# Side-chain substitutions in a minibinder against a PemK/MazF family toxin

The target is a type II toxin-antitoxin system PemK/MazF family toxin from Bacillaceae.

Target sequence: MPFIELERGQIYGIRFPYTFDPRYPNGKFKYVLVLQGGEYFRGYSTTSVLLISSNVEGEDQDHVVEIEKGSTDLPETSFIECSQPYTLLKSLFYGNSVRYKGHLDPGKMDEVDEALYIGLAMGQQHEEEN

Starting minibinder, 71 residues: DFLSDPELREEQKEFLRQMVPALRKLAKKKGSPELLRAADELEGIVNGDRLEEVDAFLMKYSQVIVSLMNQ

Here is the predicted structure of the unmutated complex.
């Protein structure tokens, strides 16, 4: 029985396993953008996501993409951090705190693709080792 | 909200019910007593209709599961 098929571009609020910060032993609620979904990734137990925040500190950086209030069901204008993807167990999307917040249109996903290219240093010359 | 919508609650429960044997299979494959305990805990949550405990369960075990899958 498929519960929820994850699709690239979907936005969810989830209880995020914030394991790198001991102040949050029970995790922290975060909005995330799904990067891996659809038929190719259907058999995977994990997915990759980008964190979304309402904090404006990074809004003018090339690896950050703005989501305008009203374009999704997010409660306020928000920003996608495209330089730090996280691998999550798909089961996290079946937790009690899960909230679907819509999806990005193809044009906004093109902006995300460009920001990912920059944020993951794609196209940088590989430095030769030894 | 899964807890307040009966259809979503049943879909969540069915997913978690299927997760129990998957955890046991992974636990046996990796020789992990911790994952066996996780499977038993999840089974108790589902069979006892204690779905309010699901978030705590996921926070406790999700990264352990990912780590063992990557070994």
């Amino acid at each position: 029985m498929p519960f929820i098929e994850l699709e690239r571009g979907q936005i969810y609020g989830i209880r995020f396993p914030y394991t790198f910060d001991p102040r949050y032993p029970n995790g922290k609620f975060k909005y995330v953008l799904v990067l891996q979904g659809g038929e190719y990734f259907r058999g995977y137990s994990t997915t990759s996501v980008l964190l979304i925040s309402s904090n404006v500190e990074g809004e003018d950086q090339d690896h950050v993409v703005e989501i305008e209030k009203g374009s999704t069901d997010l409660p306020e204008t928000s920003f996608i951090e495209c330089s730090q993807p996280y691998t999550l167990l798909k089961s996290l999307f079946y937790g009690n705190s899960v909230r679907y917040k819509g999806h990005l249109d193809p044009g906004k996903m093109d902006e995300v693709d460009e920001a990912l290219y920059i944020g993951l240093a794609m196209g940088q010359q590989h430095e030769e080792e030894n | 909200d899964f807890l307040s919508d009966p259809e979503l609650r049943e879909e969540q429960k069915e997913f978690l019910r299927q997760m129990v044997p998957a955890l046991r299979k992974l636990a046996k494959k990796k020789g992990s007593p911790e994952l066996l305990r996780a499977a038993d805990e999840l089974e108790g949550i589902v069979n006892g209709d204690r779905l309010e405990e699901v978030d705590a369960f996921l926070m406790k075990y999700s990264q352990v599961i990912v780590s063992l899958m990557n070994q």

All structures and effects on binding described here come from calculation rather than experiment.

## Helices 1 and 3 and the N-terminal loop

The first variant, I65L in binder helix 3, is predicted to weaken binding greatly. In the starting design, I65 rests against target L89, whereas the leucine variant cannot be placed reliably on the target. The two side chains are equally large and both hydrophobic, which suggests that shape matters at this position.

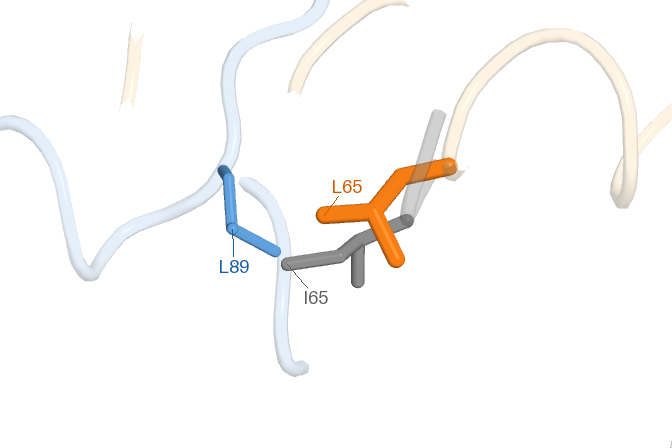
I65L beside target L89, with the variant laid onto the earlier design's pose; in the close-ups, the old side chain is gray, the new one orange and target residues blue. Each close-up shows one of several predicted models, with close polar atoms joined by dashes; a bond that most other predictions lack is treated as absent in the text.

L8M, in helix 1, is disfavored by the calculation relative to the starting design. Binder L8 only grazes target F3, yet with methionine the model finds no dependable binding mode. So marginal a contact does not explain the result.

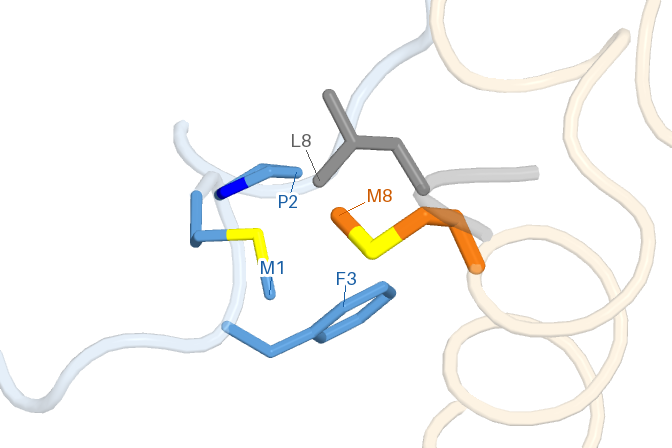
L8M near target M1, P2 and F3.

Together, Q12M in helix 1 and S62P in helix 3 are predicted to impair binding severely. Binder Q12 hydrogen-bonds to target N96 and to the backbone of target Y94, while binder S62 lies against target L89 and L92. Methionine lacks glutamine's hydrogen-bonding amide, and proline tends to disrupt helices, so either could be why the variant has no well-defined complex.

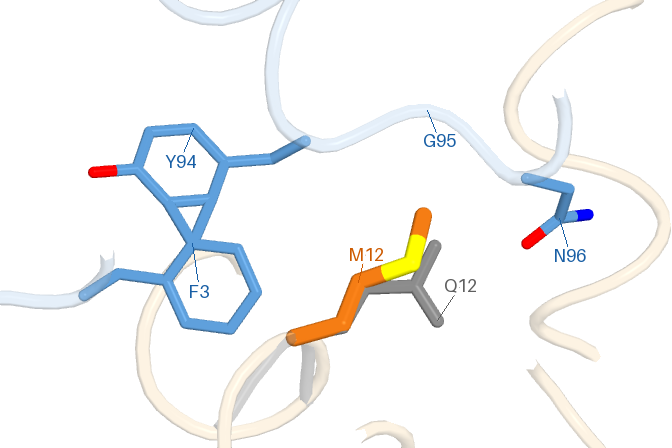
Q12M superimposed on the earlier pose, with target F3, Y94, G95 and N96.

Pairing F2P, in the binder's N-terminal loop, with S62P is predicted to weaken binding. The ring of binder F2 originally meets target Y94 and V98, and the variant's placement is uncertain. Both the missing ring and a proline within helix 3 are plausible causes, but this variant cannot separate them.

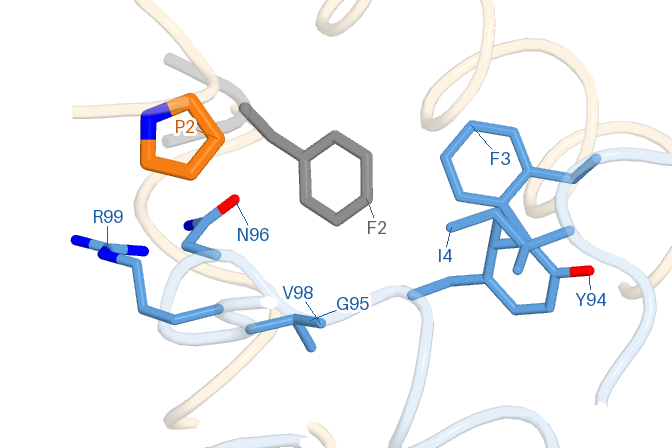
F2P laid onto the earlier pose, near target Y94, N96, V98 and R99.

The calculation strongly disfavors M19S in helix 1 combined with V66Y in helix 3. In the starting design, binder M19 touches target S91 and binder V66 touches target L89. No reliable arrangement emerges for the variant. Serine may leave a gap where methionine reaches the target, or tyrosine may be too bulky for the space that valine fills.

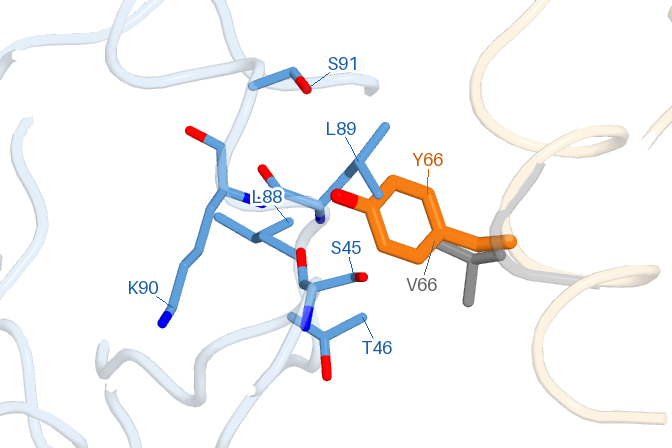
V66Y overlaid on the earlier pose, among target S45, T46, L89 and S91.

Q12E with S62L is predicted to weaken binding by a wide margin. The variant yields no trustworthy complex, so any explanation rests on the original contacts. Glutamate keeps glutamine's shape, but its charged side chain cannot donate a hydrogen bond, which may matter beside target N96 and the backbone of Y94. Leucine may also crowd target L89 and L92, where the small serine fits.

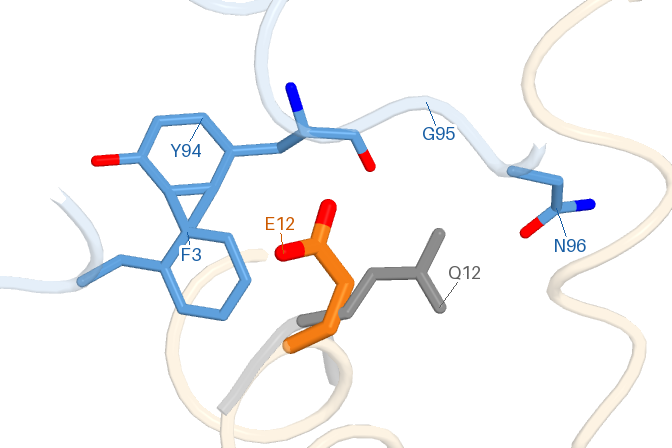
Q12E placed on the earlier pose, facing target F3, Y94, G95 and N96.

A variant carrying L3T in the loop and M59Y in helix 3 is strongly disfavored by the calculation. Binder L3 lies against target N96, and binder M59 nestles among target R15, F16, P17, N26 and G27. The new contacts cannot be assigned with confidence. Flexible methionine may follow this surface better than a rigid ring, although the shorter side chain at position 3 could also contribute.

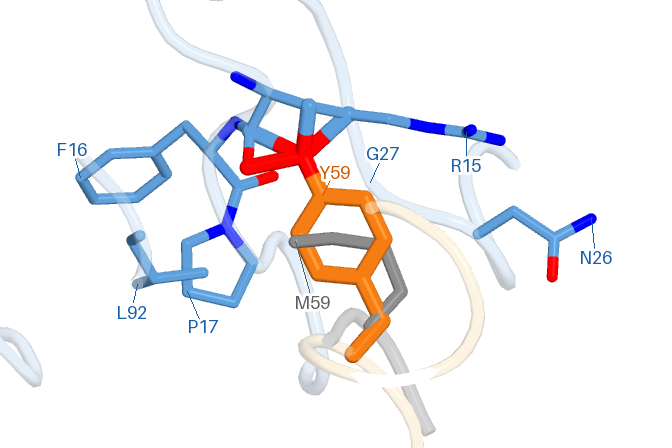
M59Y with target R15, F16, P17, N26, G27 and L92.

F15Y in helix 1, made together with M59P, is predicted to impair binding. Binder F15 sits against target F3, S91 and Y94, where an added hydroxyl might be hard to accommodate. Proline removes the long side chain that reaches the patch around target F16 and may distort helix 3. The bound position is unresolved, and neither substitution can be singled out.

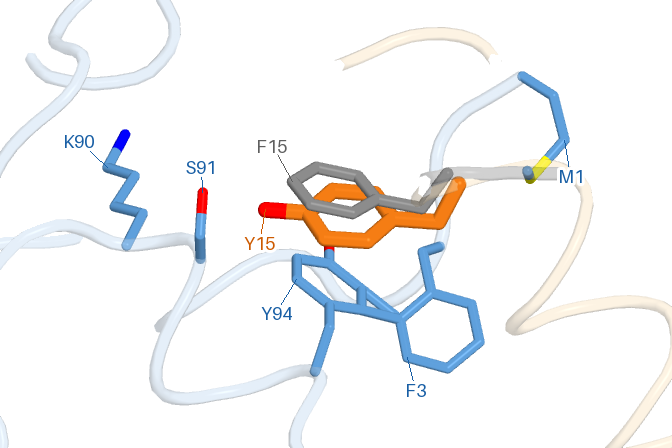
F15Y laid onto the earlier pose, beside target F3, S91 and Y94.

## Binder positions 11 and 2

E11K, in helix 1, is predicted to improve binding over the starting design and is carried forward. Binder E11 touches target F3, whereas the lysine has no persistent partner on the target, so its contacts do not explain the gain. One possibility is that reversing the charge suits a target whose sequence is acidic overall.

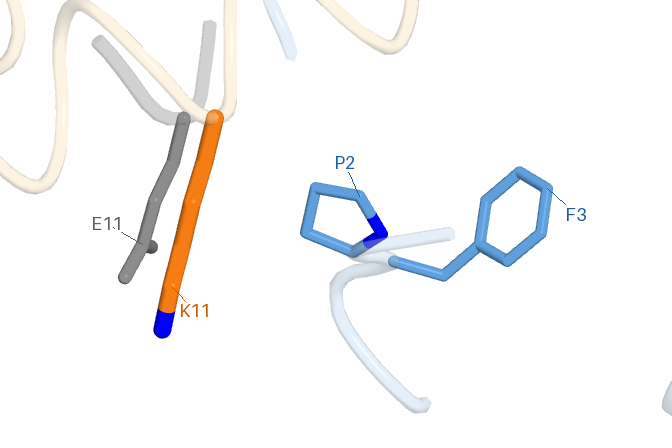
E11K next to target P2 and F3.

Introduced alone into the E11K design, F2P is predicted to weaken binding sharply. Here binder F2 lies against target Y94, G95 and V98, and the proline variant has no convincing placement. Proline both removes the aromatic ring and restricts the backbone, either of which might keep the loop from settling onto the target.

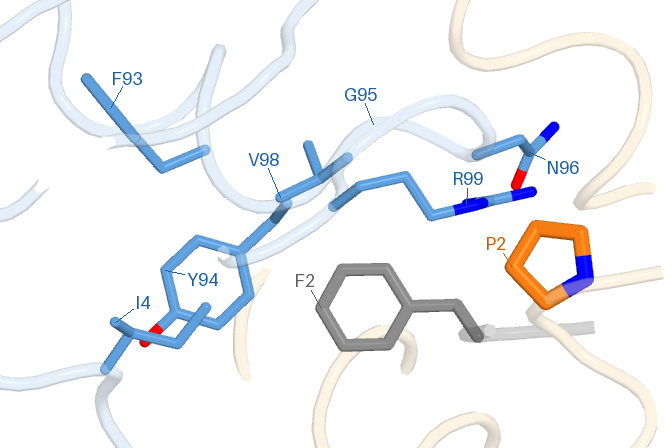
F2P superimposed on the earlier pose, with target I4, Y94, G95 and V98.

K11E with I65M is heavily disfavored by the calculation against the best design so far. Binder K11 has no lasting target contact, binder I65 meets target L89, and the variant's complex is uncertain. K11E undoes a favored substitution, so the loss cannot be assigned to I65M alone, though it is consistent with a preference for isoleucine there.

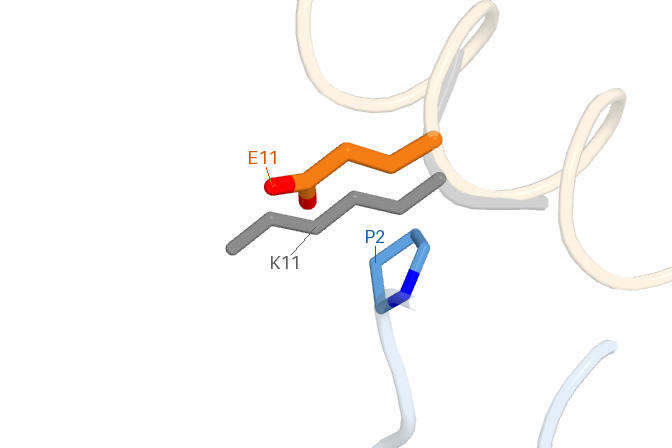
K11E overlaid on the earlier pose, near target P2.

Combining F2N with K11L is predicted to impair binding greatly. Asparagine replaces the ring that meets target Y94, G95 and V98 with a short polar group, while leucine removes the charge of a lysine that has no regular target partner. Without a dependable structure for the variant, the share of each remains unknown.

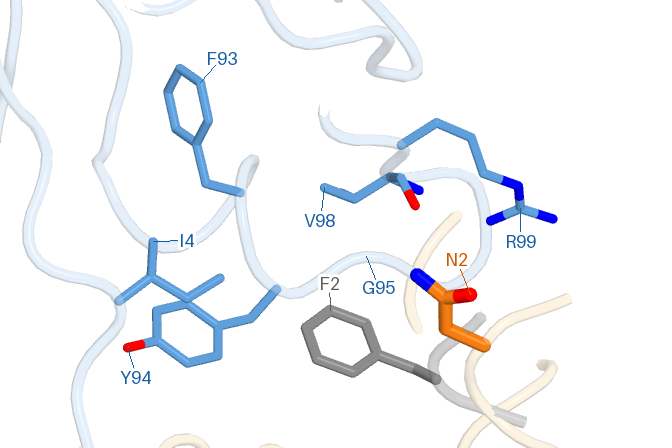
F2N placed on the earlier pose, beside target Y94, G95, V98 and R99.

F2Q is predicted to leave binding essentially unchanged and is not adopted. Glutamine keeps the contact with target V98 but gives up those with Y94 and G95. An aromatic ring therefore seems dispensable at binder position 2, which points to backbone restriction as the likelier problem with proline.

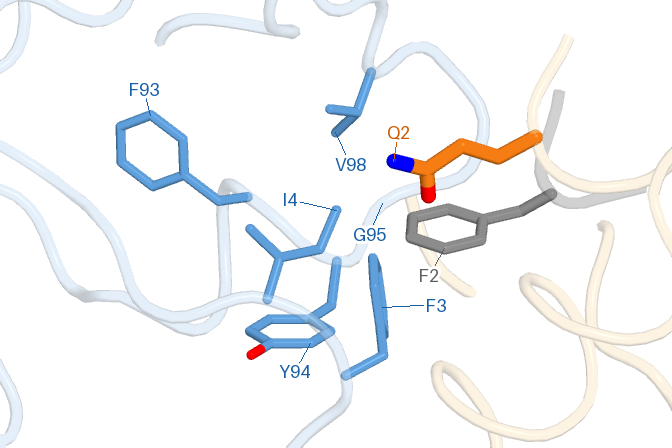
F2Q among target F3, Y94, G95 and V98.

## The target surface from L89 to Y94

The calculation strongly disfavors F15M. In the best design so far, binder F15 presses against S91 and Y94 on a target helix, and with methionine no binding mode is clearly defined. Because this substitution is made alone, it suggests that hydrophobicity is not enough and that the broad, flat ring matters.

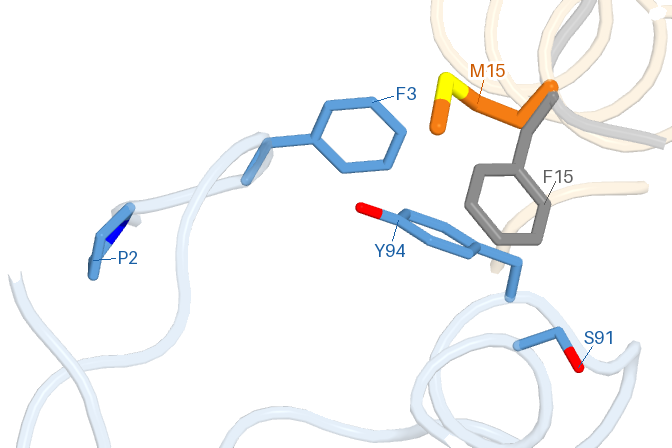
F15M facing target P2, F3, S91 and Y94.

Q18R in helix 1 plus S62M in helix 3 is predicted to weaken binding greatly. Binder Q18 has no consistent target contact, while binder S62 sits against target L92. The variant cannot be positioned reliably. As with leucine, methionine may be too large for position 62, but an effect of the arginine cannot be excluded.

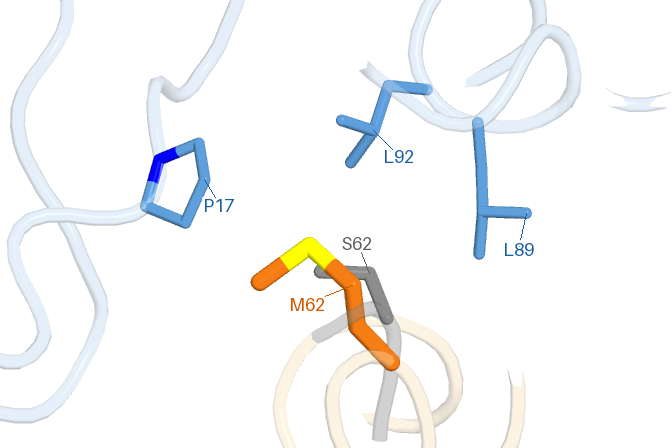
S62M with target P17, L89 and L92.

## Around target N96 and the target's N terminus

The neighboring loop substitutions F2K and L3H are together predicted to impair binding. Histidine preserves leucine's contact with target N96, but lysine loses phenylalanine's contacts with target Y94, G95 and V98 and finds no stable replacement. Unlike the tolerated glutamine, it leaves V98, which may contribute to the loss, although L3H is not tested separately.

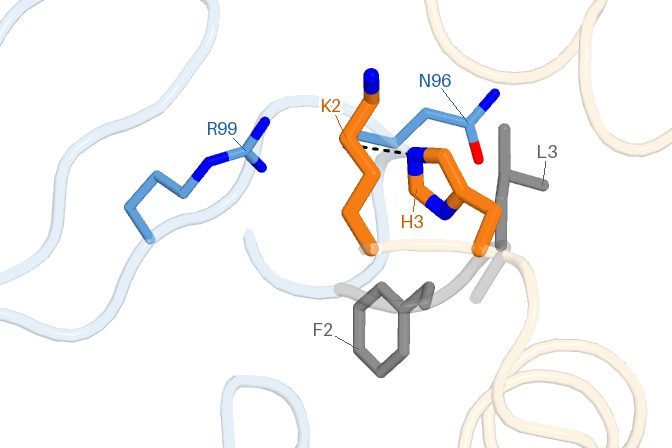
F2K and L3H near target N96 and R99, with the old binder laid onto the new pose.

L3I in the loop with L51V in helix 3 is favored by the calculation, and both join E11K in the best design so far. Like the leucines they replace, binder I3 touches target N96 and binder V51 hydrogen-bonds to it through the binder's backbone. Elsewhere, binder D55 loses its hydrogen bond to the backbone of target S97. These contacts do not account for the gain, and neither substitution can be credited alone.

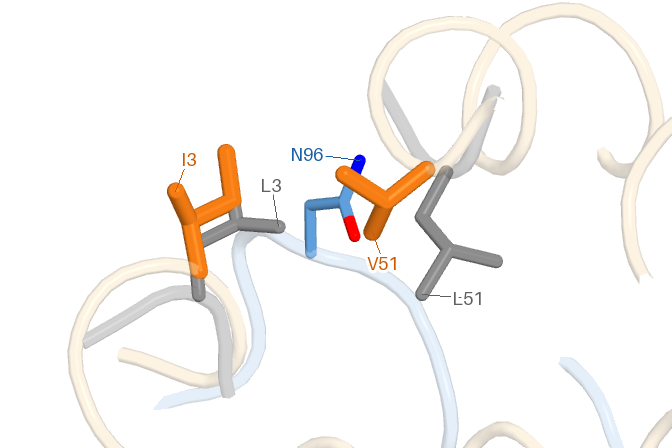
L51V and L3I around target N96.

On this new background, F2E is predicted to weaken binding. Binder F2 now touches target F3, Y94, G95, N96 and V98, whereas glutamate touches only target R99. Since the similarly shaped glutamine is tolerated in the earlier design, the charge may be what draws the side chain away from V98 and toward the arginine.

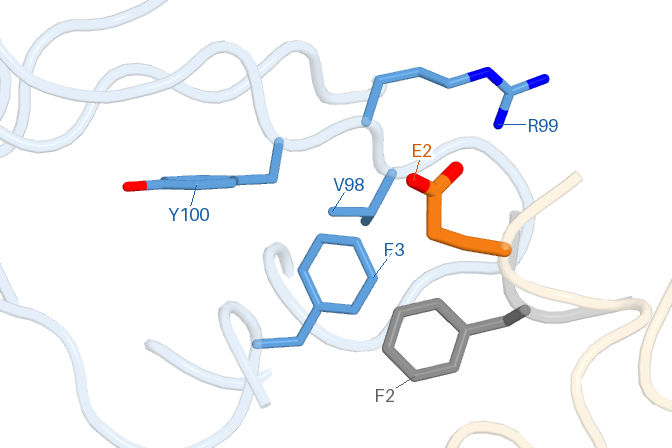
F2E with target F3, V98, R99 and Y100, the old binder being laid onto the new pose.

K11M, in helix 1, is predicted to strengthen binding and is kept. In the best design so far, binder K11 touches target I4, while methionine reaches target M1, F3, I4 and Y94. Binder E14, F15 and Q18 also gain contact with target F3, although binder D55 loses its remaining hydrogen bond to target S97. A flexible, nonpolar side chain plausibly helps gather the target's hydrophobic N terminus against helix 1.

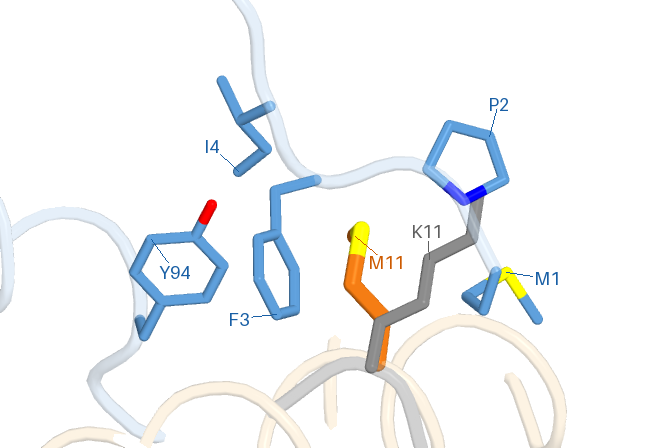
K11M among target M1, P2, F3, I4 and Y94.

## The whole interface

The best design overall carries L3I, E11M (by way of lysine) and L51V. The calculation strongly favors it over the starting design and models its interface with confidence.

Final sequence: DFISDPELREMQKEFLRQMVPALRKLAKKKGSPELLRAADELEGIVNGDRVEEVDAFLMKYSQVIVSLMNQ

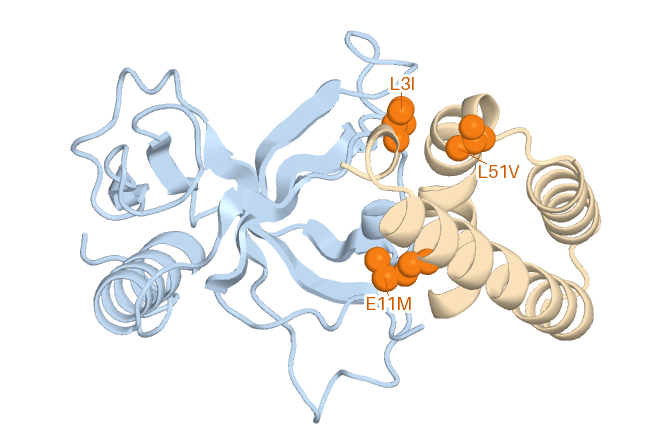
The final complex, with the target pale blue, the binder pale orange and side chains that differ from the start as orange spheres.

On binder helix 1, the predictions favor phenylalanine at position 15, against target F3, S91 and Y94, and methionine at position 11, against the target's N terminus. They also support keeping glutamine at position 12 for its hydrogen bonds to target Y94 and N96, and methionine at 19 against target S91, though both are changed only in pairs.

On helix 3, the favored design presents mostly aliphatic side chains: I65 and V66 against target L89, L58 and the small S62 against target L92, and flexible M59 in the patch around target F16. Of these, only position 65 is tested alone, and there even leucine is strongly disfavored. Target N96 is further engaged by binder I3, D55 and the backbone of V51, while binder position 2 accepts phenylalanine or glutamine beside target V98.

The predictions argue against proline or glutamate at binder position 2 and methionine at 8 or 15. With less certainty, because the evidence comes from paired substitutions, they also discourage proline within helix 3 and bulkier side chains at positions 59, 62 and 66.